Antibody Fv variants against a bacterial DUF86 domain-containing protein

The target is a bacterial DUF86 domain-containing protein: MYYDKELARNSLQQIENAILKIEERASSFHSADDFLKTPFGMAMLDAICMQFIAIGESLKGLDKMTNNKLLPTHPEIPWKRIKGLRDIVAHHYFEIDIDVIWWILSHELQPLKKAITSMLSDLSE

The starting Fv, numbered sequentially along each chain, is: VH: QVQLVQSGAEVKKPGSSVKVSCKASGGTFSYLRFHWVRQAPGQGLEWIGRIRVFFDEANYNQKFKGRATITADKSTSTAYMELSSLRSEDTAVYYCARAGPDDHTVIAYWGQGTLVTVSS VL: QIQLTQSPSSLSASVGDRVTITCSASSSVLLLYWYQQKPGKAPKAWIYYASNLASGVPSRFSGSGSGTDYTLTISSLQPEDFATYYCQQNYLVVYTFGGGTKVEIK

The predicted pose of the binder on its target:
């Protein structure tokens, strides 16, 4: 199992930073509908979606640089679903189902954050 | 205490329209999502569409575009599905269903179904 | 719209058998659900998010899969499990169901 650990750690750090931005931008909203009720909520949804694109691209890069050996060490994370969200946001933005985005924010963001933090810790040794 | 009570069975002629109602109780009606799903005799489930009540926003299966209209009336806590230009293949049980209260991605609560028969 | 193809369309099995039903999507989906339906009844949500059992669903049921390929497995079939099972997905704002798999007594 060989890959550039420093490059992987940098990519993981970028992903963690994106997750932190998503958390901050979502912090005052309590339902899917809350995002759509105001121009500020819609702007925060746009900003959150941009971070999901960044996360998805970084995860694809991480798979490539680690020859698909790093992410599978955390099988509790639905990597295909998280990467699939990037494709929806990037190519189908006007068809996004806010209820699905909210579900991901509510149920998958924290497990993802824990997995990324764990990988960062493991790589910093 | 979540209940979805649908209107009764209907017999329709080809070319006419049908409007099925679904009275909801439990939860705050404005926050609900209603789905309409049909099932022809001996056949599988077919999603017609969903309405998000707060925004009065409906999305439809492409198969039903131009024929199906899904609406909601907040004053009566009732969702509706109207299907126009009926054909014999529209004979089916029509279900209204509701998303879950904690997870709007799931079709959690189902009405009893309304049989619509289209015959000449 | 994403098409879901279930296989087999029907099967006959005995009590105690291991049963596996597949659902294949025409492209990757985000969330996949399974529903159980008995004759004359409305469907019931059975498995959420590919693998999470709905409340009251016996542990002999399991679900797995991601992307385009999903399975529902019954480890030891019981008399109350004879029903039709549907997969369902919500990609974007459009929902679709699979064609169903009817599980019958052999």
């Amino acid at each position: 199992m060989y890959y550039d650990k420093e490059l992987a750690r940098n990519s993981l750090q970028q992903i963690e930073n994106a997750i932190l931005k998503i958390e901050e931008r979502a912090s005052s909203f309590h339902s899917a509908d809350d995002f759509l009720k105001t121009p500020f909520g819609m702007a925060m949804l746009d900003a959150i979606c941009m971070q999901f694109i960044a996360i998805g691209e970084s995860l694809k890069g991480l798979d490539k640089m680690t020859n698909n050996k790093l992410l599978p060490t955390h099988p509790e994370i639905p990597w295909k679903r998280i990467k699939g969200l990037r494709d929806i946001v990037a190519h189908h933005y006007f068809e996004i189902d806010i209820d699905v985005i909210w579900w991901i924010l509510s149920h998958e963001l924290q497990p993802l954050k824990k997995a990324i933090t764990s990988m960062l810790s493991d790589l910093s040794e | 205490q979540v209940q979805l009570v649908q209107s009764g069975a209907e017999v329709k002629k080809p070319g006419s329209s049908v409007k099925v109602s679904c009275k909801a109780s439990g939860g705050t009606f404005s926050y609900l999502r209603f789905h309409w799903v049909r099932q022809a005799p001996g056949q599988g489930l077919e999603w017609i569409g969903r309405i998000r009540v707060f925004f009065d926003e409906a999305n439809y299966n492409q198969k039903f575009k131009g024929r199906a209209t899904i609406t909601a009336d907040k004053s009566t806590s009732t969702a509706y599905m109207e299907l126009s230009s009926l054909r014999s293949e529209d004979t089916a049980v029509y279900y209204c269903a509701r998303a879950g209260p904690d997870d709007h991605t799931v079709i959690a609560y189902w009405g009893q179904g309304t049989l619509v028969t289209v015959s000449s | 719209q994403i098409q879901l193809t279930q296989s087999p369309s029907s099967l006959s099995a005995s009590v105690g058998d291991r049963v596996t039903i597949t659902c294949s999507a025409s492209s990757s989906v985000l969330l996949l659900y399974w529903y159980q339906q008995k004759p004359g009844k409305a469907p019931k949500a059975w498995i959420y998010y590919a693998s999470n059992l709905a409340s009251g669903v016996p542990s002999r049921f399991s679900g797995s899969g991601s992307g385009t390929d999903y399975t529902l497995t019954i480890s030891s079939l019981q008399p109350e499990d004879f029903a039709t099972y549907y997969c369902q997905q919500n990609y974007l704002v459009v929902y679709t169901f699979g064609g169903g798999t009817k599980v019958e007594i052999k």

All structures and binding outcomes described here are computed predictions, not measurements.

Round 1 makes the light-chain mutation L31F in CDR-L1, where Leu31 rests against target Arg81, Val100 and Trp103. Predicted binding is essentially unchanged, and the starting design remains the current lead. Phenylalanine touches the same residues, so the site appears to accept a larger hydrophobic group without rewarding it.

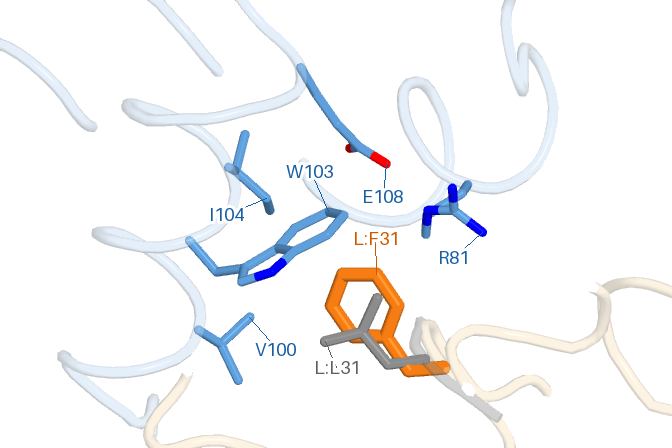
Light-chain L31F, with the old side chain in gray, the new one in orange and target residues including Arg81, Val100 and Trp103 in blue. Dashes in these pictures mark polar contacts in a single prediction; some don't hold up in repeat predictions, and the text doesn't count them.

Round 2 tries light-chain Y49L in CDR-L2. Tyr49 both lies against target Trp103 and hydrogen bonds to it. The variant comes out behind in the prediction and is dropped. Leucine still touches Trp103 but cannot make the hydrogen bond. Heavy-chain Thr105 and light-chain Leu31 also lose Trp103, and heavy-chain Arg52 loses its salt bridge to target Asp97, so the cost may lie in this wider loosening.

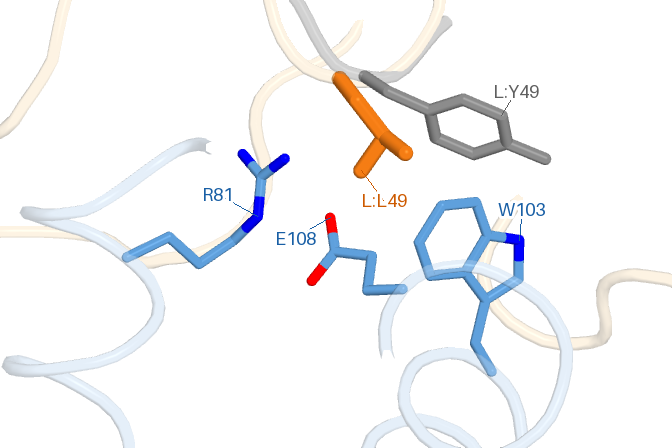
Light-chain Y49L beside target Arg81, Trp103 and Glu108.

In round 3, heavy-chain D103E lengthens a CDR-H3 aspartate that hydrogen bonds to target Trp103. Predicted binding is reduced, and aspartate stays. Glutamate keeps that bond and adds one to target His107, but heavy-chain Thr105 loses contact with Trp103. The longer side chain may disturb how the loop sits.

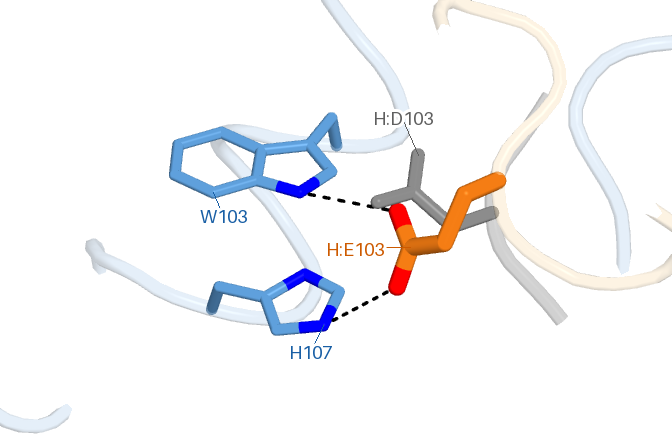
Heavy-chain D103E with target Trp103 and His107.

Round 4 introduces heavy-chain R50N in CDR-H2, where Arg50 forms salt bridges with target Asp97 and Asp99. Predicted binding is sharply reduced, and the mutation is discarded. The variant cannot be placed reliably on the target. A short, neutral asparagine probably lacks both the reach and the charge to serve this acidic pair.

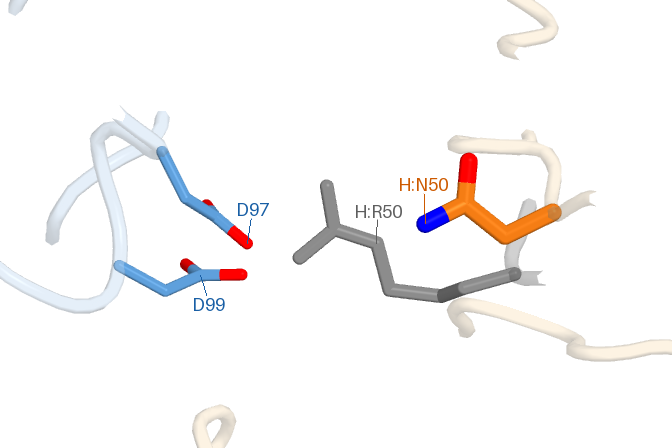
Heavy-chain R50N facing target Asp97 and Asp99.

Round 5 tests heavy-chain Y31T in CDR-H1, at a tyrosine that only grazes target Asp33. The variant comes out ahead in the prediction and becomes the current lead. Threonine has no consistent contact with the target, so the contacts do not explain the gain. One possibility is that the bulky ring is a hindrance at the edge of the site.

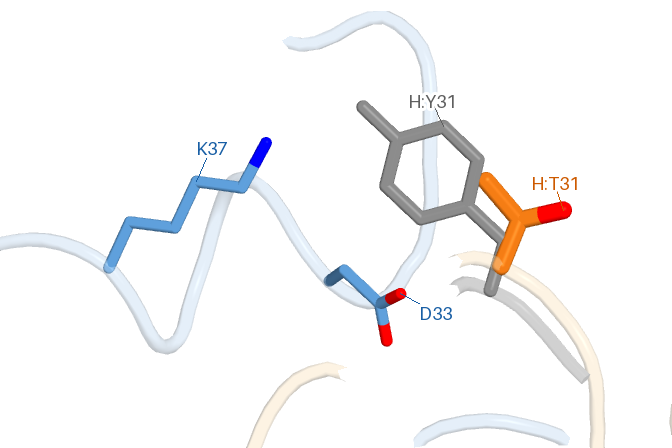
Heavy-chain Y31T near target Asp33 and Lys37.

Round 6 applies heavy-chain R52S to the CDR-H2 arginine that pairs with target Asp97. This falls far behind the current lead in the prediction, and Arg52 is kept. No dependable bound arrangement emerges. Serine cannot form a salt bridge, and neighboring heavy-chain Arg50 apparently cannot make up for the missing charge.

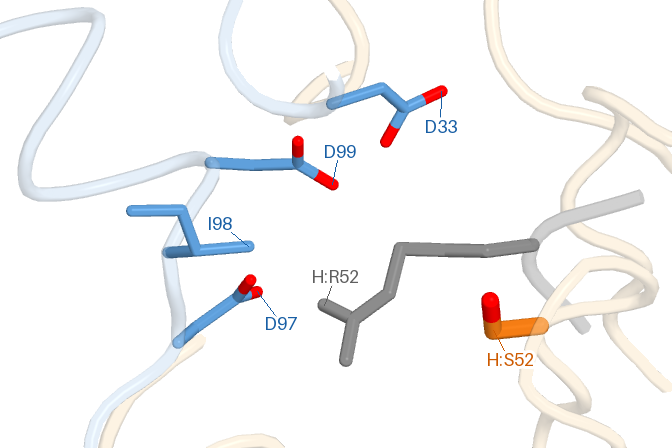
Heavy-chain R52S with target Asp33, Asp97, Ile98 and Asp99.

Round 7 makes heavy-chain R33A in CDR-H1, where Arg33 has salt bridges to target Asp33 and Asp99. Predicted binding is greatly reduced, so the arginine stays. The position of the alanine variant on the target is uncertain. Arg33 links acidic residues from separate stretches of the target chain, which likely helps fix the orientation of the Fv.

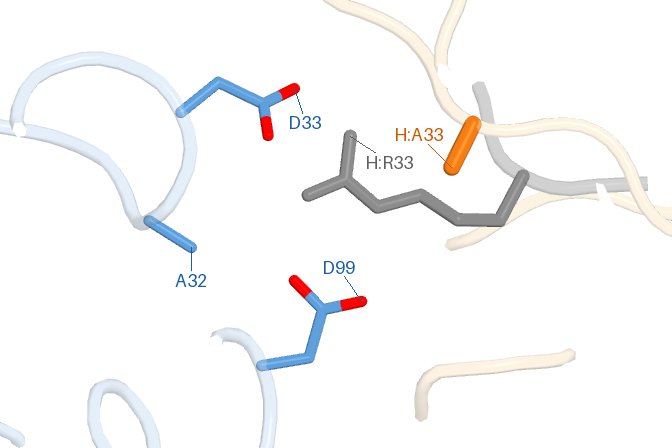
Heavy-chain R33A beside target Ala32, Asp33 and Asp99.

Round 8 tries heavy-chain F55R in CDR-H2. In the current lead, Phe55 lies against target Asp33, Leu36 and Lys37. Predicted binding is improved, and F55R is carried forward with Y31T. Arginine stays against Leu36 and hydrogen bonds to its backbone, while heavy-chain Phe54 picks up target Asp33 and Leu36. Light-chain Ser66 loses contact with target Lys80. Arginine may suit the spot because its aliphatic stem can pack while its tip donates a hydrogen bond.

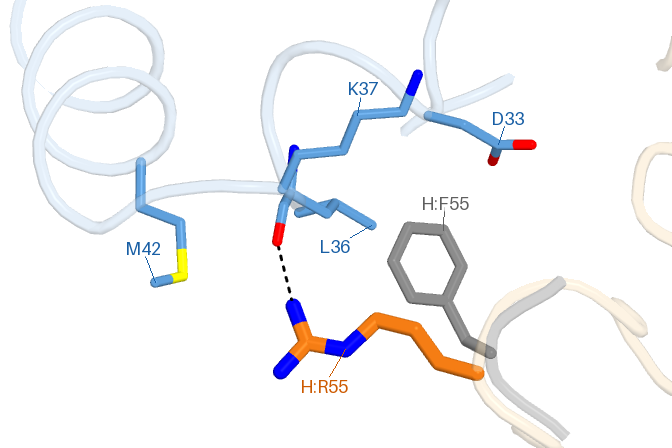
Heavy-chain F55R with target Asp33, Leu36 and Lys37.

In round 9, the mutation is heavy-chain D103W, at an aspartate that now only brushes target Trp103. The variant comes out far behind in the prediction and is set aside. The new ring contacts target Trp102, Trp103 and His107. Elsewhere, heavy-chain Phe54, heavy-chain Thr105 and light-chain Leu30 lose target Leu36, Trp103 and Gly84, respectively. The added bulk seems to gain local packing at the expense of the overall fit.

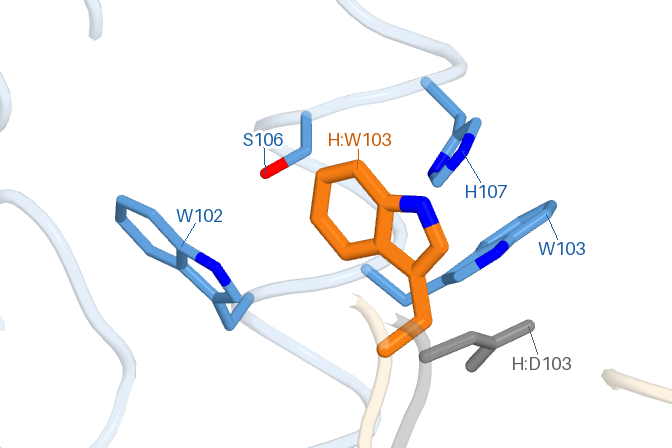
Heavy-chain D103W near target Trp102, Trp103 and His107.

Round 10 tests light-chain N90L in CDR-L3, where Asn90 has marginal contact with target Val100. Predicted binding is about the same, and the current lead stands. Leucine settles against Val100, but the backbone hydrogen bond between light-chain Val93 and target Glu95 disappears. The two effects may cancel.

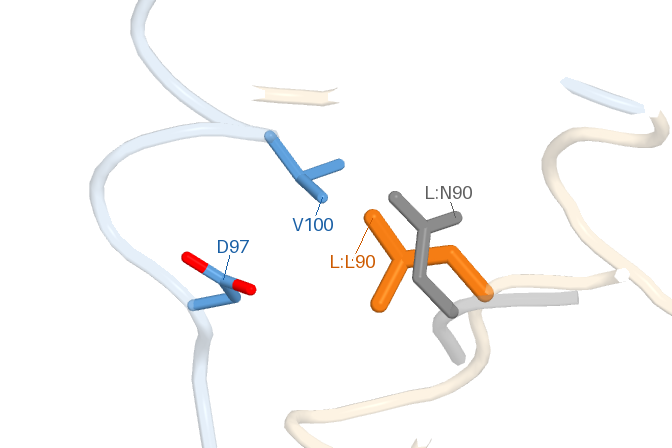
Light-chain N90L with target Asp97 and Val100.

Round 11 makes heavy-chain D103I, again replacing the aspartate that lightly touches target Trp103. Predicted binding is strongly reduced, and the mutation is not kept. Isoleucine hardly engages Trp103 either. Heavy-chain Thr105 trades target Trp103 for Asp99, heavy-chain Arg52 loses a salt bridge to Asp99, and heavy-chain Arg55 loses its hydrogen bond to target Leu36. Together with the glutamate and tryptophan results, this suggests that a short, polar side chain here supports the surrounding interface.

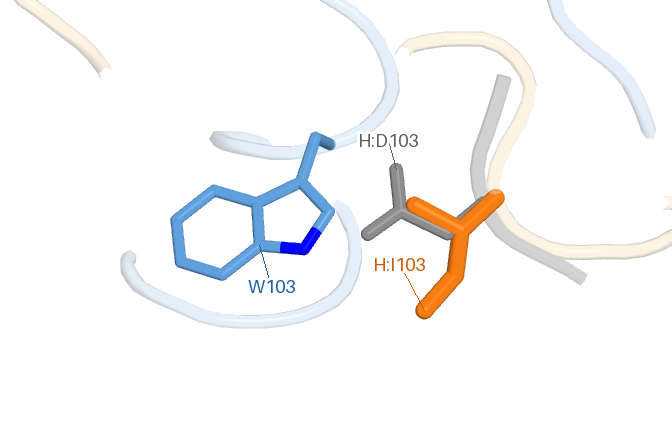
Heavy-chain D103I beside target Trp103.

Round 12 introduces light-chain L92V in CDR-L3, where Leu92 contacts target His92 and Glu95. The variant comes out level in the prediction, so leucine stays. Valine reaches both residues, which may be enough here, although light-chain Val93 loses its backbone bond to Glu95.

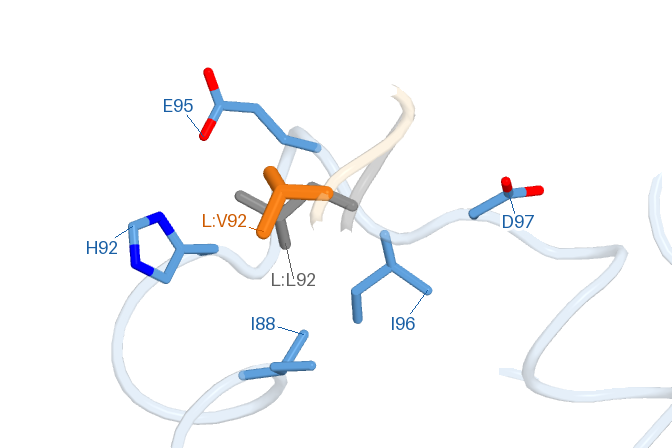
Light-chain L92V near target Ile88, His92 and Glu95.

Round 13 tries light-chain Y91G, at a CDR-L3 tyrosine that leans on target Ile88. Predicted binding is improved, and the mutation joins heavy-chain Y31T and F55R in the current lead. The Gly91 backbone hydrogen bonds to the backbone of target Asp97. Light-chain Leu30, Ser66 and Val93 gain contacts with target Val100, Lys80 and Glu95, respectively, while heavy-chain Phe54 loses target Leu36. Removing the ring and freeing the backbone probably lets CDR-L3 sit closer to the target loop that carries Asp97.

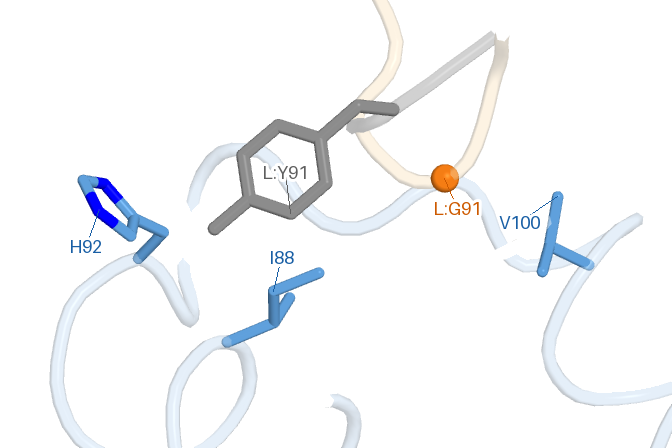
Light-chain Y91G with target Ile88, His92 and Val100.

In round 14, light-chain Y49K replaces the tyrosine that packs and hydrogen bonds with target Trp103. Predicted binding is roughly unchanged, and Tyr49 is retained. Lysine lies against Trp103 without the hydrogen bond, so that bond appears dispensable in this background. The contacts do not clearly explain why lysine is tolerated when leucine, tried in the starting design, is not.

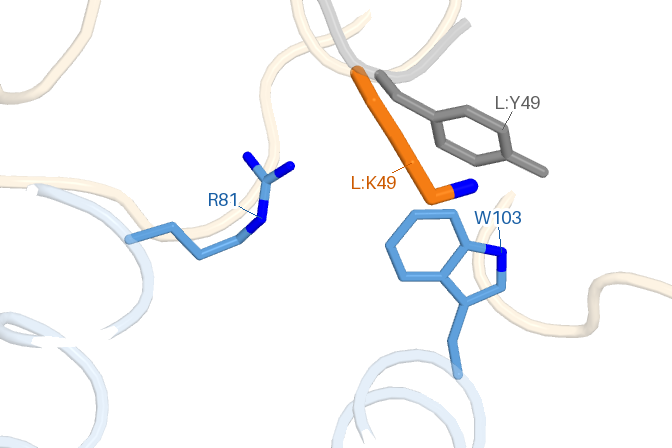
Light-chain Y49K beside target Arg81 and Trp103.

Round 15 tests light-chain L30D in CDR-L1. Leu30 hydrogen bonds through its backbone to target Arg81 and nestles among Arg81, Leu85, Ile88 and Val100. The variant lands far behind in the prediction and is dropped. Aspartate keeps the backbone bond but none of the packing, and light-chain Gly91 loses its bond to target Asp97. A carboxylate is probably costly to bury in this largely hydrophobic patch, even with an arginine nearby.

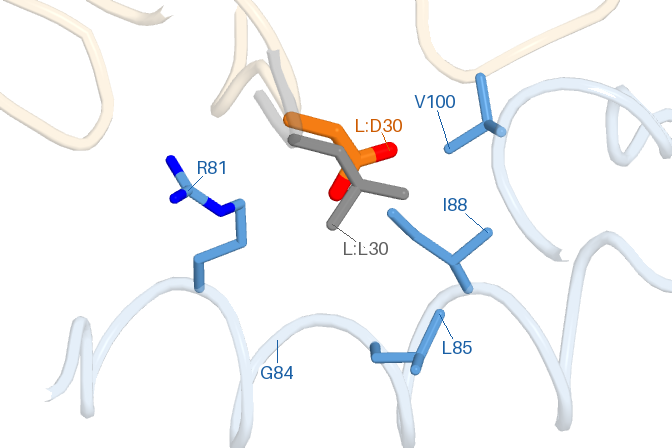
Light-chain L30D among target Arg81, Leu85, Ile88 and Val100.

Round 16 makes light-chain L92V in the Gly91 background, where Leu92 touches target Ile88, His92, Glu95 and Ile96. Predicted binding is again about unchanged, and the current lead stays. Valine holds only Ile88 and Glu95, and light-chain Tyr95 loses a hydrogen bond to target Asp97. The extra reach of leucine seems to add little.

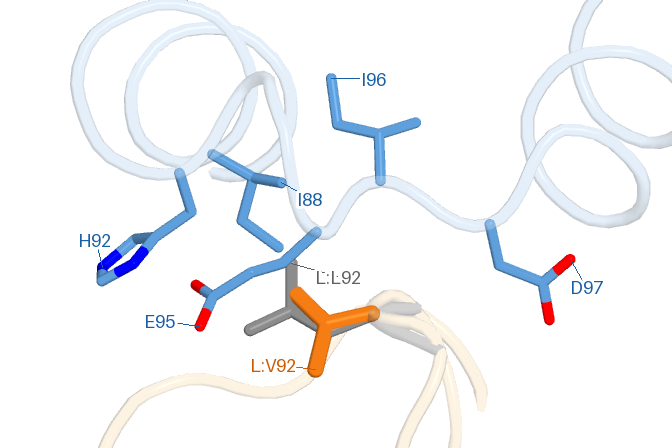
Light-chain L92V with target Ile88, His92, Glu95 and Ile96.

Round 17 applies light-chain L30M to the leucine that sits among target Arg81, Leu85, Ile88 and Val100. The prediction puts it about even with the current lead, so Leu30 remains. Methionine preserves the backbone bond and all of the packing except that with Val100. Set against the aspartate result, this suggests that hydrophobic character matters more here than exact shape.

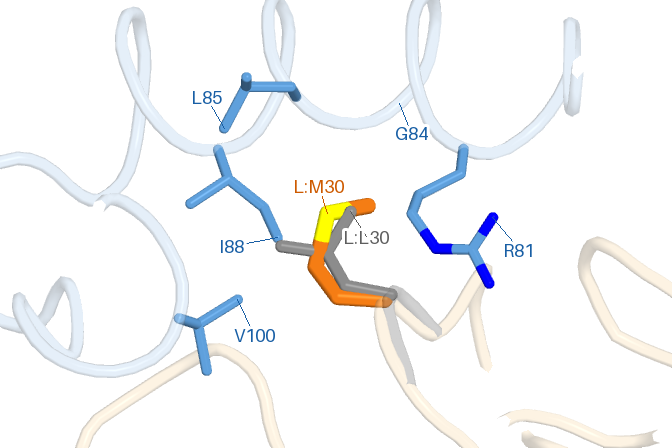
Light-chain L30M among target Arg81, Leu85, Ile88 and Val100.

The best design overall carries heavy-chain Y31T and F55R and light-chain Y91G. It comes out far ahead of the starting design in the prediction, with a confidently modelled interface. Its sequence is: VH: QVQLVQSGAEVKKPGSSVKVSCKASGGTFSTLRFHWVRQAPGQGLEWIGRIRVFRDEANYNQKFKGRATITADKSTSTAYMELSSLRSEDTAVYYCARAGPDDHTVIAYWGQGTLVTVSS VL: QIQLTQSPSSLSASVGDRVTITCSASSSVLLLYWYQQKPGKAPKAWIYYASNLASGVPSRFSGSGSGTDYTLTISSLQPEDFATYYCQQNGLVVYTFGGGTKVEIK

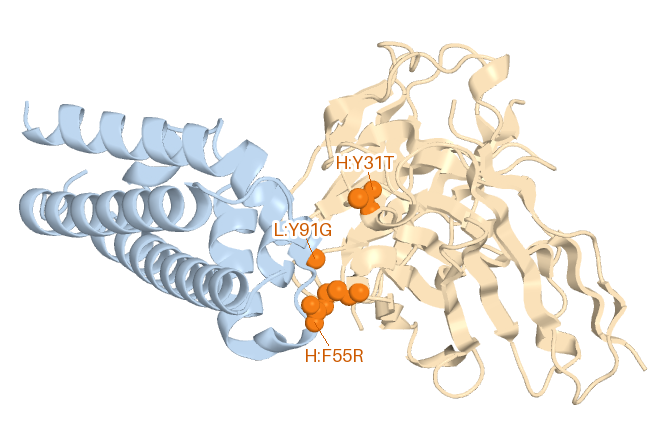
The whole final complex, with the target in pale blue, the Fv in pale orange and the side chains that differ from the start as orange spheres.

Against this target, the predictions favor a binder that meets target Asp33, Asp97 and Asp99 with long, positively charged side chains. Heavy-chain Arg33, Arg50 and Arg52 do this, and the shorter, neutral replacement tried at each is very costly. They also favor a hydrophobic residue such as leucine or methionine at light-chain position 30, facing target Leu85 and Ile88, and aspartate at heavy-chain position 103. Predicted binding benefits from arginine at heavy-chain position 55, which reaches the backbone of target Leu36, and from small residues in place of tyrosine at two sites: threonine at heavy-chain position 31 and glycine at light-chain position 91.

There is more freedom at light-chain positions 31, 90 and 92, which tolerate the hydrophobic replacements tried, and light-chain position 49 accepts lysine as well as tyrosine. The predictions argue against removing the salt-bridging arginines, placing an acid at light-chain position 30, using leucine at light-chain position 49, or putting a longer or hydrophobic side chain at heavy-chain position 103, even when it adds contacts of its own.